Mutations in a minibinder against a Microbacterium ImmA/IrrE family metallo-endopeptidase

The target was an ImmA/IrrE family metallo-endopeptidase from Microbacterium.

Target sequence: MIVRSRSSGRPTAEGTMDTDDELHALLQQLGVRVAYADLPDDRDGEFCAADRLIRLRPNMPRRLHRSVLAHECAHALRGDAALPAGVAAQRQERRADEWAARRLIERASYIRAEQLHGGHVQAIALELEVTVDVVDTYRRLLAQDAVESRPAPRHPSRRHRSATSGA

Starting binder sequence: MRILKLTFENNKGEIAEKEVDLDELVQDGKPVQLDTTNPRVLHAVMKALKAASGVPYVGVPSYDEKTGEPVTFFYAEPSFNQ

A model of the two together, with the target as the first chain:
Amino acid sequence: MIVRSRSSGRPTAEGTMDTDDELHALLQQLGVRVAYADLPDDRDGEFCAADRLIRLRPNMPRRLHRSVLAHECAHALRGDAALPAGVAAQRQERRADEWAARRLIERASYIRAEQLHGGHVQAIALELEVTVDVVDTYRRLLAQDAVESRPAPRHPSRRHRSATSGA
Amino acid sequence: MRILKLTFENNKGEIAEKEVDLDELVQDGKPVQLDTTNPRVLHAVMKALKAASGVPYVGVPSYDEKTGEPVTFFYAEPSFNQ
């Protein structure tokens, strides 16, 4: 006996919708709701642990919507509370960015997109239906994984530039 | 009593109408339910409600209790935390 989900809207039900469906299923398991609301100018989404609620800016293009939703899902998964500005808040945001990038980008899909587009990040982001920031994060994760698996640690210092957030 | 007539594209791609009582939305916290889940339509509805009532709104995608069909509930933002 084979049970298959047969939804209408075949073009919207292809692989990209599977990722969105997985994110919504995760939120349902966590008891977290999604709502659309006007948000302050400095954000496109937010997660409130006390309310168990993700708020999203309405009218986002698909690439932004997918990327923001995944980022807020990462906060929901960990039950992140708001933190004062500082190192802990930055780590919390970085973990969310990294989770979203790994969730939204499959390695095989990335390799195909990079081969097709010659390393052009904007074209890759369009192909994978995510933002440039998500692609950049994924690239950094790949570079970290490659360095960590090398047997010869004569690794040049990669000087930390994380303090450039002062803008 | 303040009545707003909303015109919107529903989930079937058809133009639908709904009359909403803005005082019930704002004062009584009763949401309005529309059979649309398209974020662009949600945004247009939220803008229309804000323009007519003077307060921001929250759109909450959900399901119709009777039919199970995808819908969105719109709340005046002060009432949403009820």
């Amino acid at each position: 006996m084979i049970v298959r989900s047969r939804s209408s809207g075949r073009p919207t039900a292809e692989g990209t919708m599977d990722t969105d469906d997985e994110l919504h299923a995760l939120l349902q398991q966590l008891g977290v709701r999604v709502a659309y609301a006007d948000l302050p100018d400095d954000r496109d989404g937010e997660f409130c642990a006390a309310d168990r609620l993700i708020r999203l800016r309405p009218n986002m293009p698909r690439r932004l919507h997918r990327s923001v939703l995944a980022h807020e899902c990462a906060h929901a998964l960990r039950g992140d509370a708001a933190l004062p500005a500082g190192v802990a808040a930055q780590r919390q945001e970085r973990r969310a960015d990294e989770w979203a990038a790994r969730r939204l980008i499959e390695r095989a899909s990335y390799i195909r997109a990079e081969q097709l587009h010659g390393g052009h990040v904007q074209a890759i982001a369009l192909e994978l239906e995510v933002t440039v920031d998500v692609v950049d994060t994924y690239r950094r994760l790949l570079a970290q994984d490659a360095v960590e698996s090398r047997p010869a640690p004569r690794h040049p210092s990669r000087r930390h530039r994380s303090a450039t957030s002062g803008a | 009593m303040r009545i707003l007539k909303l015109t919107f594209e529903n989930n079937k791609g058809e133009i639908a109408e709904k009359e909403v009582d803005l005082d019930e939305l704002v004062q009584d916290g009763k949401p309005v339910q529309l059979d649309t889940t398209n974020p662009r339509v949600l945004h247009a509805v939220m803008k229309a409600l804000k323009a007519a009532s003077g307060v921001p709104y929250v759109g909450v995608p959900s399901y119709d209790e009777k039919t199970g069909e995808p819908v969105t509930f719109f709340y005046a933002e002060p009432s949403f935390n009820q």

All structures and binding effects described here were inferred by computation, and none was measured.

1. Were the binder to take on p.Gly59Leu, the predicted result would be a large loss of binding. Gly59, in the binder's fourth strand, had formed a backbone-to-backbone hydrogen bond with target Tyr36, whereas the leucine variant could not be placed reliably on the target. Glycine has only a hydrogen for a side chain and lets another chain approach closely, so leucine probably crowded this pairing. The starting design remained the baseline.

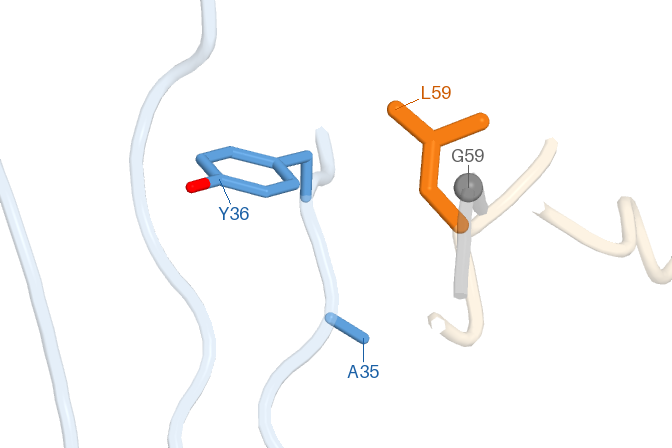
The p.Gly59Leu variant is laid onto the earlier pose, with the old residue in gray, the new side chain in orange, and target Ala35 and Tyr36 in blue. Each close-up shows one of several predicted models, with close polar atoms joined by dashes; some don't hold up in repeat predictions, and the text doesn't count them.

2. Note that p.Leu42Ile was expected to strengthen the complex with the target. In the binder's second helix, both the old leucine and the new isoleucine packed against target Tyr36, but the binder shifted and brought its Pro39 against the same tyrosine. Isoleucine matches leucine in size and hydrophobic character while branching closer to the backbone, which may have seated the helix better around the ring. The mutation entered the baseline.

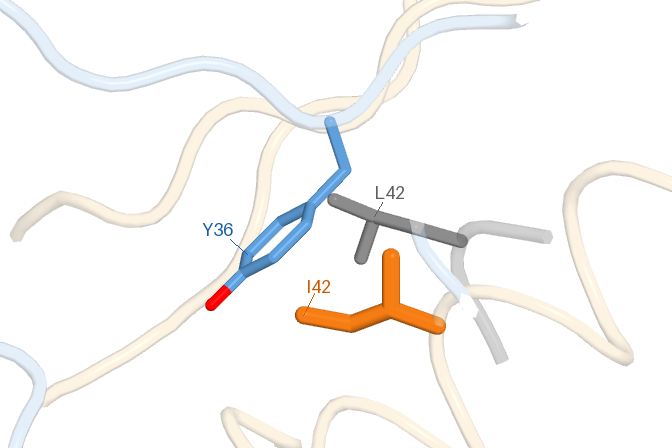
Binder mutation p.Leu42Ile is shown with target Tyr36.

3. For the p.His43Asn variant, binding to the target was predicted to deteriorate. His43, in the binder's second helix, had rested against Pro58 and Asn59 in a target loop. With asparagine the pose moved, and only the Pro58 contact survived. The smaller amide probably covered less of the loop than the flat histidine ring had. His43 was retained.

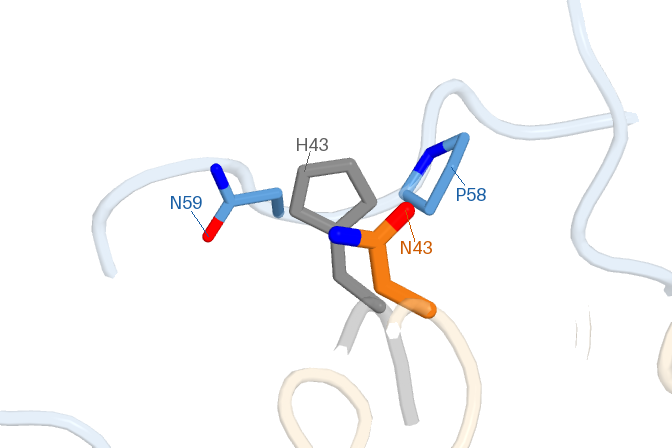
Binder mutation p.His43Asn is shown with target Pro58 and Asn59.

4. With p.Tyr63Lys, modelled binding held roughly steady. Neither tyrosine nor lysine at this position in the binder's fourth strand made a consistent contact with the target, although the pose shifted. Exchanging an aromatic ring for a flexible, positively charged chain presumably mattered little because neither was engaged. The baseline kept Tyr63.

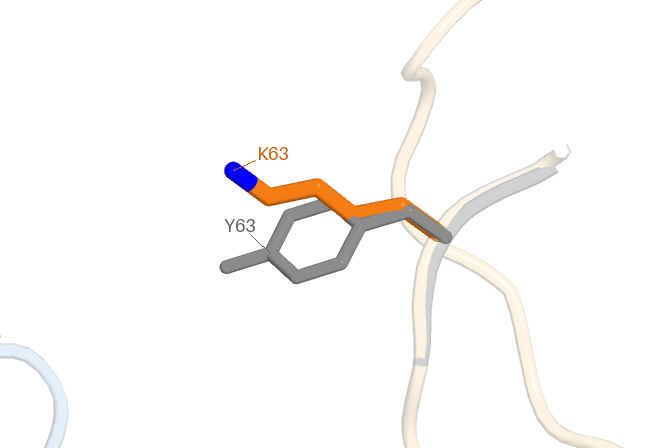
The site of p.Tyr63Lys is shown with the old binder laid onto the new pose and no target residue near enough to draw.

5. The mutation p.Pro61Leu was likely a severe setback, according to the prediction. Pro61, in the binder's fourth strand, had lain against target Tyr36, and no dependable arrangement of the complex emerged with leucine. Proline restricts the backbone, while leucine frees it and adds a longer side chain. This particular baseline may have been unable to accommodate that change, though the contacts did not show why. The mutation was set aside at this step.

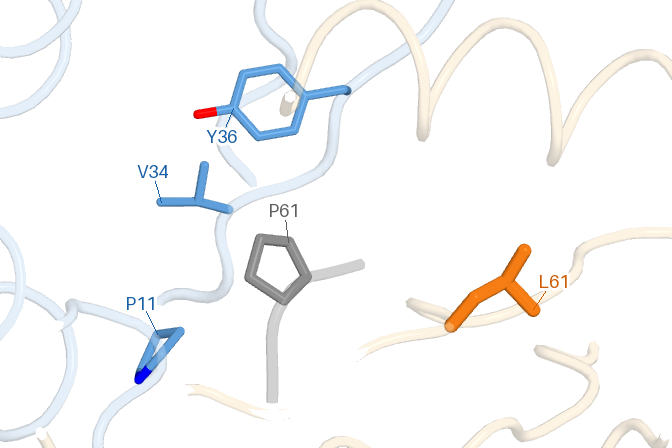
The p.Pro61Leu variant is laid onto the earlier pose beside target Pro11, Val34 and Tyr36.

6. When placed in the baseline, p.Tyr57Met shifted computed binding favorably. Tyr57, in the binder's fourth strand, had only grazed target Tyr36. Methionine grazed both Tyr36 and Ala37 of the target, and the pose moved. Such light contacts did not explain the gain, although a flexible, unbranched side chain may have let the strand settle more easily than the ring had. Met57 joined Ile42 in the baseline.

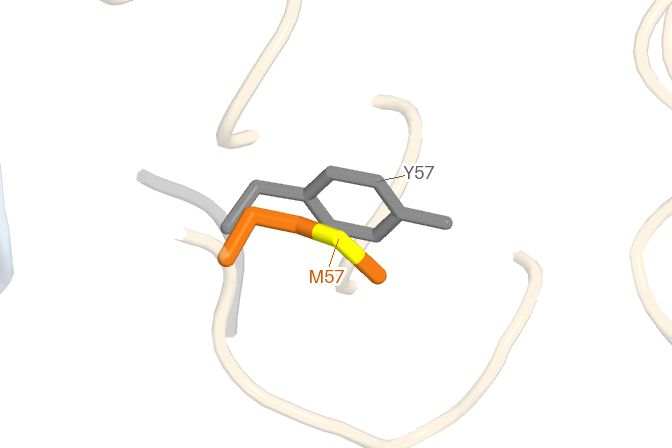
The site of p.Tyr57Met is shown, with no target residue close enough to be drawn.

7. Were the binder to take on p.Val60Trp and p.Pro61Asp together, the expected result would be a steep fall in binding. In the binder's fourth strand, Val60 had lightly touched target Val34 and Ala35, and Pro61 had packed against target Tyr36. The double variant had no trustworthy placement. Tryptophan may have been too bulky, or aspartate may have put a charge against a largely nonpolar surface, but the two effects could not be separated. Neither mutation was kept.

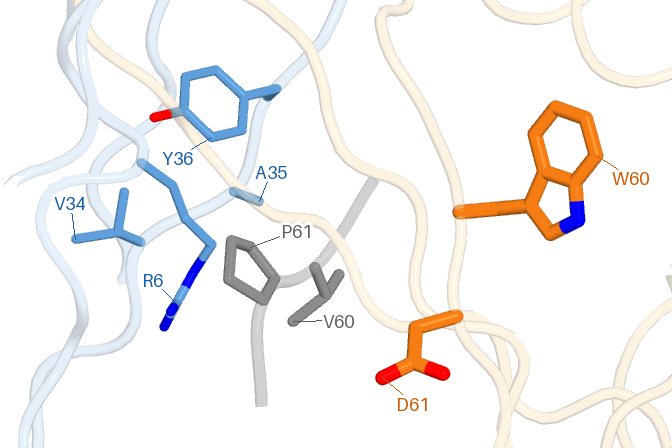
The variant with p.Val60Trp and p.Pro61Asp is laid onto the earlier pose beside target Arg6, Val34, Ala35 and Tyr36.

8. Note that p.Thr37Asp combined with p.Gly59Glu was expected to weaken the complex greatly. Binder Thr37 lay in a loop without any lasting target contact, while binder Gly59 supplied the backbone hydrogen bond to target Tyr36. With both replaced, the binder's position became uncertain. Step 1 made the loss of glycine the likelier cause, since glutamate would also need room, but a contribution from the new aspartate could not be excluded. The baseline stayed as it was.

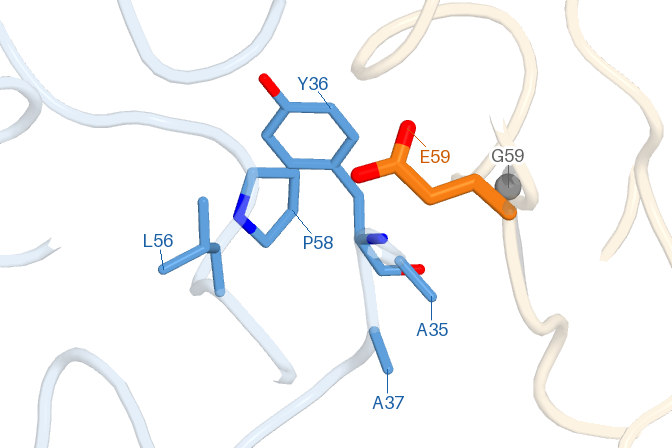
The p.Gly59Glu site is shown with the variant laid onto the earlier pose, near target Ala35, Tyr36, Ala37, Leu56 and Pro58.

9. For the p.Phe80Tyr variant, predicted binding deteriorated sharply. Phe80, in the binder's third helix, had packed against target Arg33 and Leu53, whereas tyrosine merely brushed target Ala35 and Leu53. The two side chains differ by one hydroxyl group, which takes up space and is costly to bury without a hydrogen-bond partner. That addition probably kept the ring from sitting snugly on the target's strands. Phe80 was retained.

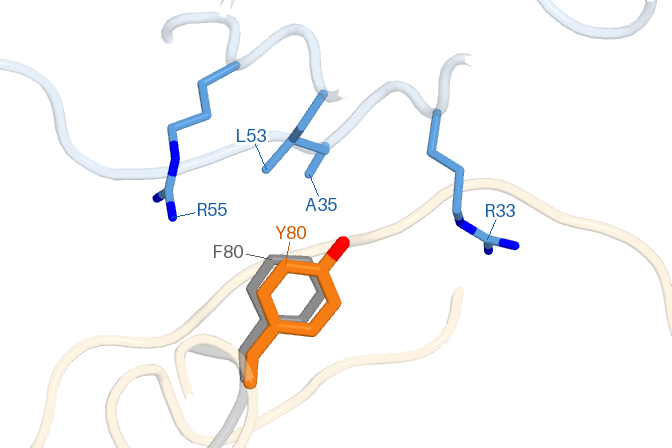
Binder mutation p.Phe80Tyr is shown with target Arg33, Ala35, Leu53 and Arg55.

10. With p.Val58Phe, modelled binding weakened greatly. Val58, in the binder's fourth strand, had made glancing contacts with target Ala35, Tyr36 and Ala37, and the phenylalanine variant yielded no convincing bound arrangement. Light contact does not imply spare room: next to the backbone pairing at binder Gly59, a large ring may have pushed the chains apart. The baseline kept Val58.

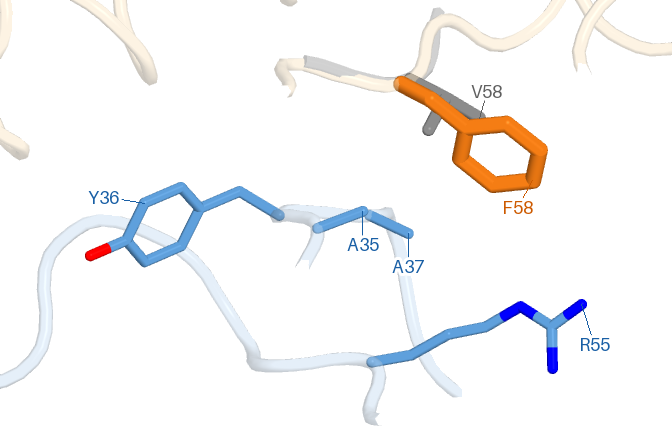
Binder mutation p.Val58Phe is shown with target Ala35, Tyr36, Ala37 and Arg55.

11. The mutation p.His43Ile was predicted to be a major setback. Binder His43 had contacted target Pro58 and Asn59, but with isoleucine the complex could not be modelled with confidence. Read alongside step 3, this suggested that the loop suited a flat, partly polar ring, for which neither a small amide nor a branched hydrocarbon could substitute. Histidine again stayed.

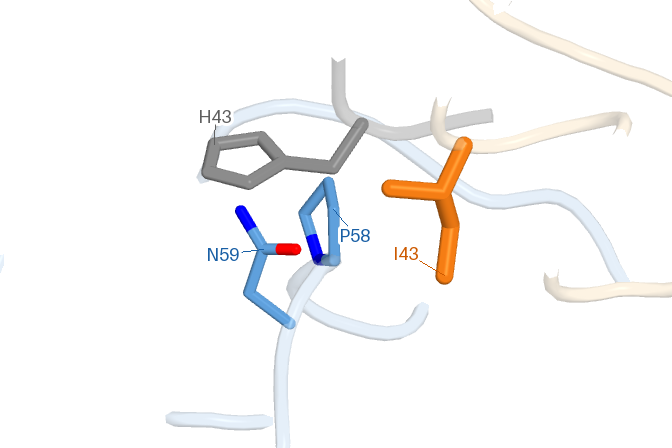
Binder mutation p.His43Ile is shown beside target Pro58 and Asn59.

12. When placed in the baseline, p.Val60Leu shifted predicted binding favorably. Valine in the binder's fourth strand had only skimmed target Val34 and Ala35, while leucine packed against Ala35 in an adjusted pose. One more carbon probably gave enough reach to meet that small nonpolar side chain, without the bulk of the tryptophan tried in the pair at step 7. Leu60 was carried forward with Ile42 and Met57.

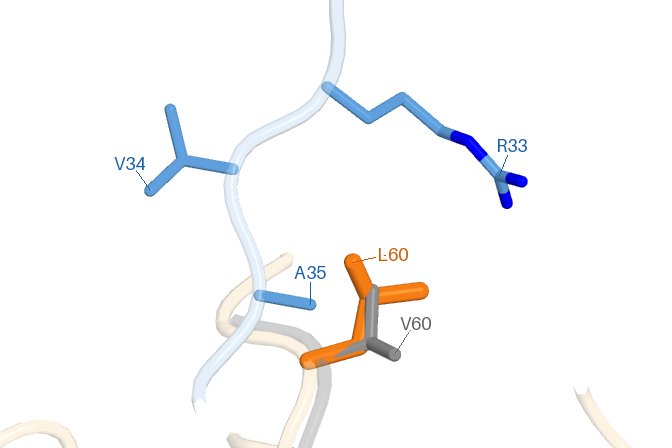
Binder mutation p.Val60Leu is shown with target Arg33, Val34 and Ala35.

13. Were the binder to take on p.Met46Tyr, the computed result would be a heavy loss of binding. Met46, in the binder's second helix, had nestled against target Tyr36, Ala37 and Pro58, and the tyrosine variant found no well-defined position on the target. Methionine can bend to follow an uneven surface, which a broad, rigid ring probably could not do here. Met46 remained in the baseline.

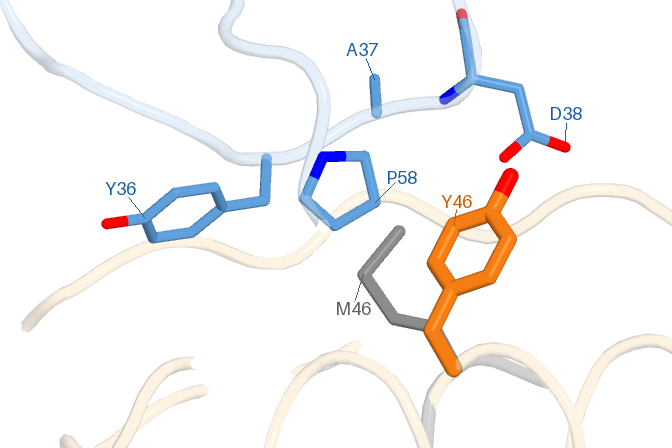
The p.Met46Tyr variant is laid onto the earlier pose beside target Tyr36, Ala37, Asp38 and Pro58.

14. Note that p.Tyr63Lys, now in a baseline that also carried Met57 and Leu60, was expected to leave the strength of the complex about the same. As in step 4, neither side chain at this binder strand position held a persistent contact with the target, which was consistent with the neutral result. The single mutation was not adopted.

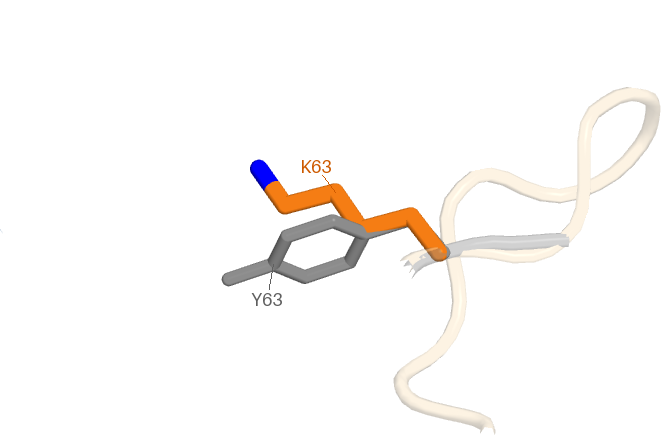
The old binder is laid onto the new pose at p.Tyr63Lys, with no target residue near enough to appear.

15. For the variant with both p.Pro61Leu and p.Tyr63Lys, binding was predicted to improve greatly. Binder Pro61 had packed against target Tyr36. Leucine kept that contact, added packing against target Val34 and formed a backbone-to-backbone hydrogen bond with it. Unlike proline, leucine has a backbone NH to donate, which plausibly extended the pairing between the strands. Binder Lys63 hydrogen-bonded to Gln28 in a target helix, where tyrosine had found no regular partner. The pose also shifted: binder Thr7 gained backbone hydrogen bonds with target Met1 and Val3 and packed against target Ile2, while the packing of binder Met46 on target Ala37 and of binder Leu60 on target Ala35 was lost.

Lys63 alone had been neutral in this same baseline, so the gain appeared to require Leu61. Yet Leu61 had fared very poorly in step 5, in a binder lacking Met57, Leu60 and Lys63. Its value therefore seemed to depend on one or more of those neighbors, and the variants did not reveal which. Both mutations entered the baseline.

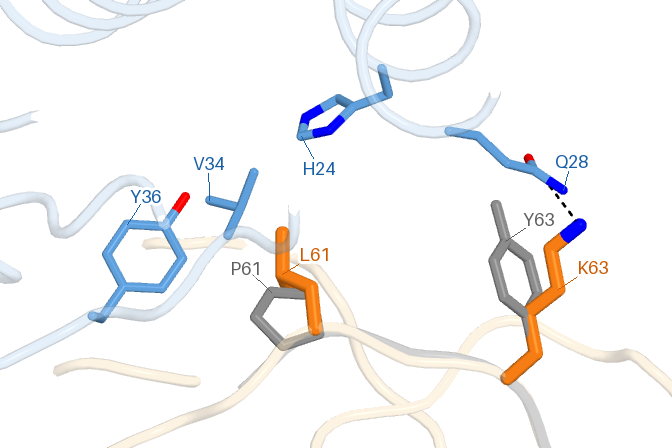
Mutations p.Pro61Leu and p.Tyr63Lys are shown with the old binder laid onto the new pose, beside target His24, Gln28, Val34 and Tyr36.

16. With p.Arg40Phe, computed binding held about steady. Arg40, in the binder's second helix, had faintly touched target Ser5, and phenylalanine made a similarly marginal contact with target Met60. Neither the charge nor the ring appeared to contribute much at this edge of the interface. The baseline kept Arg40.

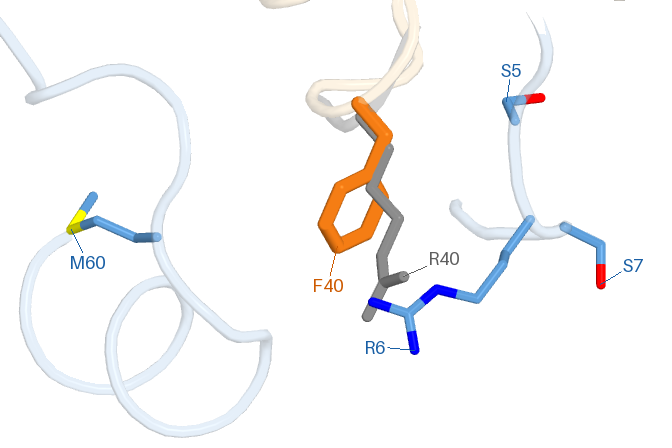
Binder mutation p.Arg40Phe is shown with target Ser5, Arg6, Ser7 and Met60.

The best design overall was the one from step 15, carrying p.Leu42Ile, p.Tyr57Met, p.Val60Leu, p.Pro61Leu and p.Tyr63Lys. It was predicted to bind far better than the starting design, and its interface was modelled with confidence.

Final binder sequence: MRILKLTFENNKGEIAEKEVDLDELVQDGKPVQLDTTNPRVIHAVMKALKAASGVPMVGLLSKDEKTGEPVTFFYAEPSFNQ

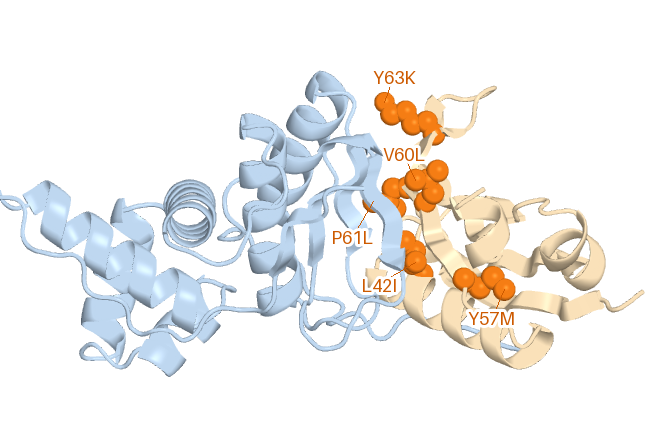
The whole final complex is shown with the target in pale blue, the binder in pale orange, and the side chains that differ from the start as orange spheres.

Against this target, the predictions favored a binder strand paired with the target strand around Val34 and Tyr36. That meant glycine at binder position 59, a compact valine at 58 and a medium-sized aliphatic leucine at 60, which finally rested against target Arg33. Methionine was preferred to tyrosine at binder position 57. Leucine at 61 extended the pairing, but was favored only in the design that also had Met57, Leu60 and Lys63, the last of these reaching target Gln28.

In the binder's second helix, the predictions favored branched Ile42 and flexible Met46 against target Tyr36, with the His43 ring against target Pro58 and Asn59. In the third helix, they favored the nonpolar ring of Phe80 against target Leu53. The final model also held a salt bridge from binder Lys50 to target Asp38, and it secured the target's N-terminal segment through backbone bonds from binder Lys5 and Thr7 and packing from binder Val41, Ala44, Val45 and Ala48, although none of these positions was varied.

The predictions disfavored replacing binder Gly59 or His43, placing aromatic bulk at 46 or 58, and adding a hydroxyl at 80. Tryptophan at 60 and aspartate at 61 were disfavored as a pair. Overall, they favored close backbone pairing, surrounded by nonpolar side chains just large enough to fit around target Tyr36.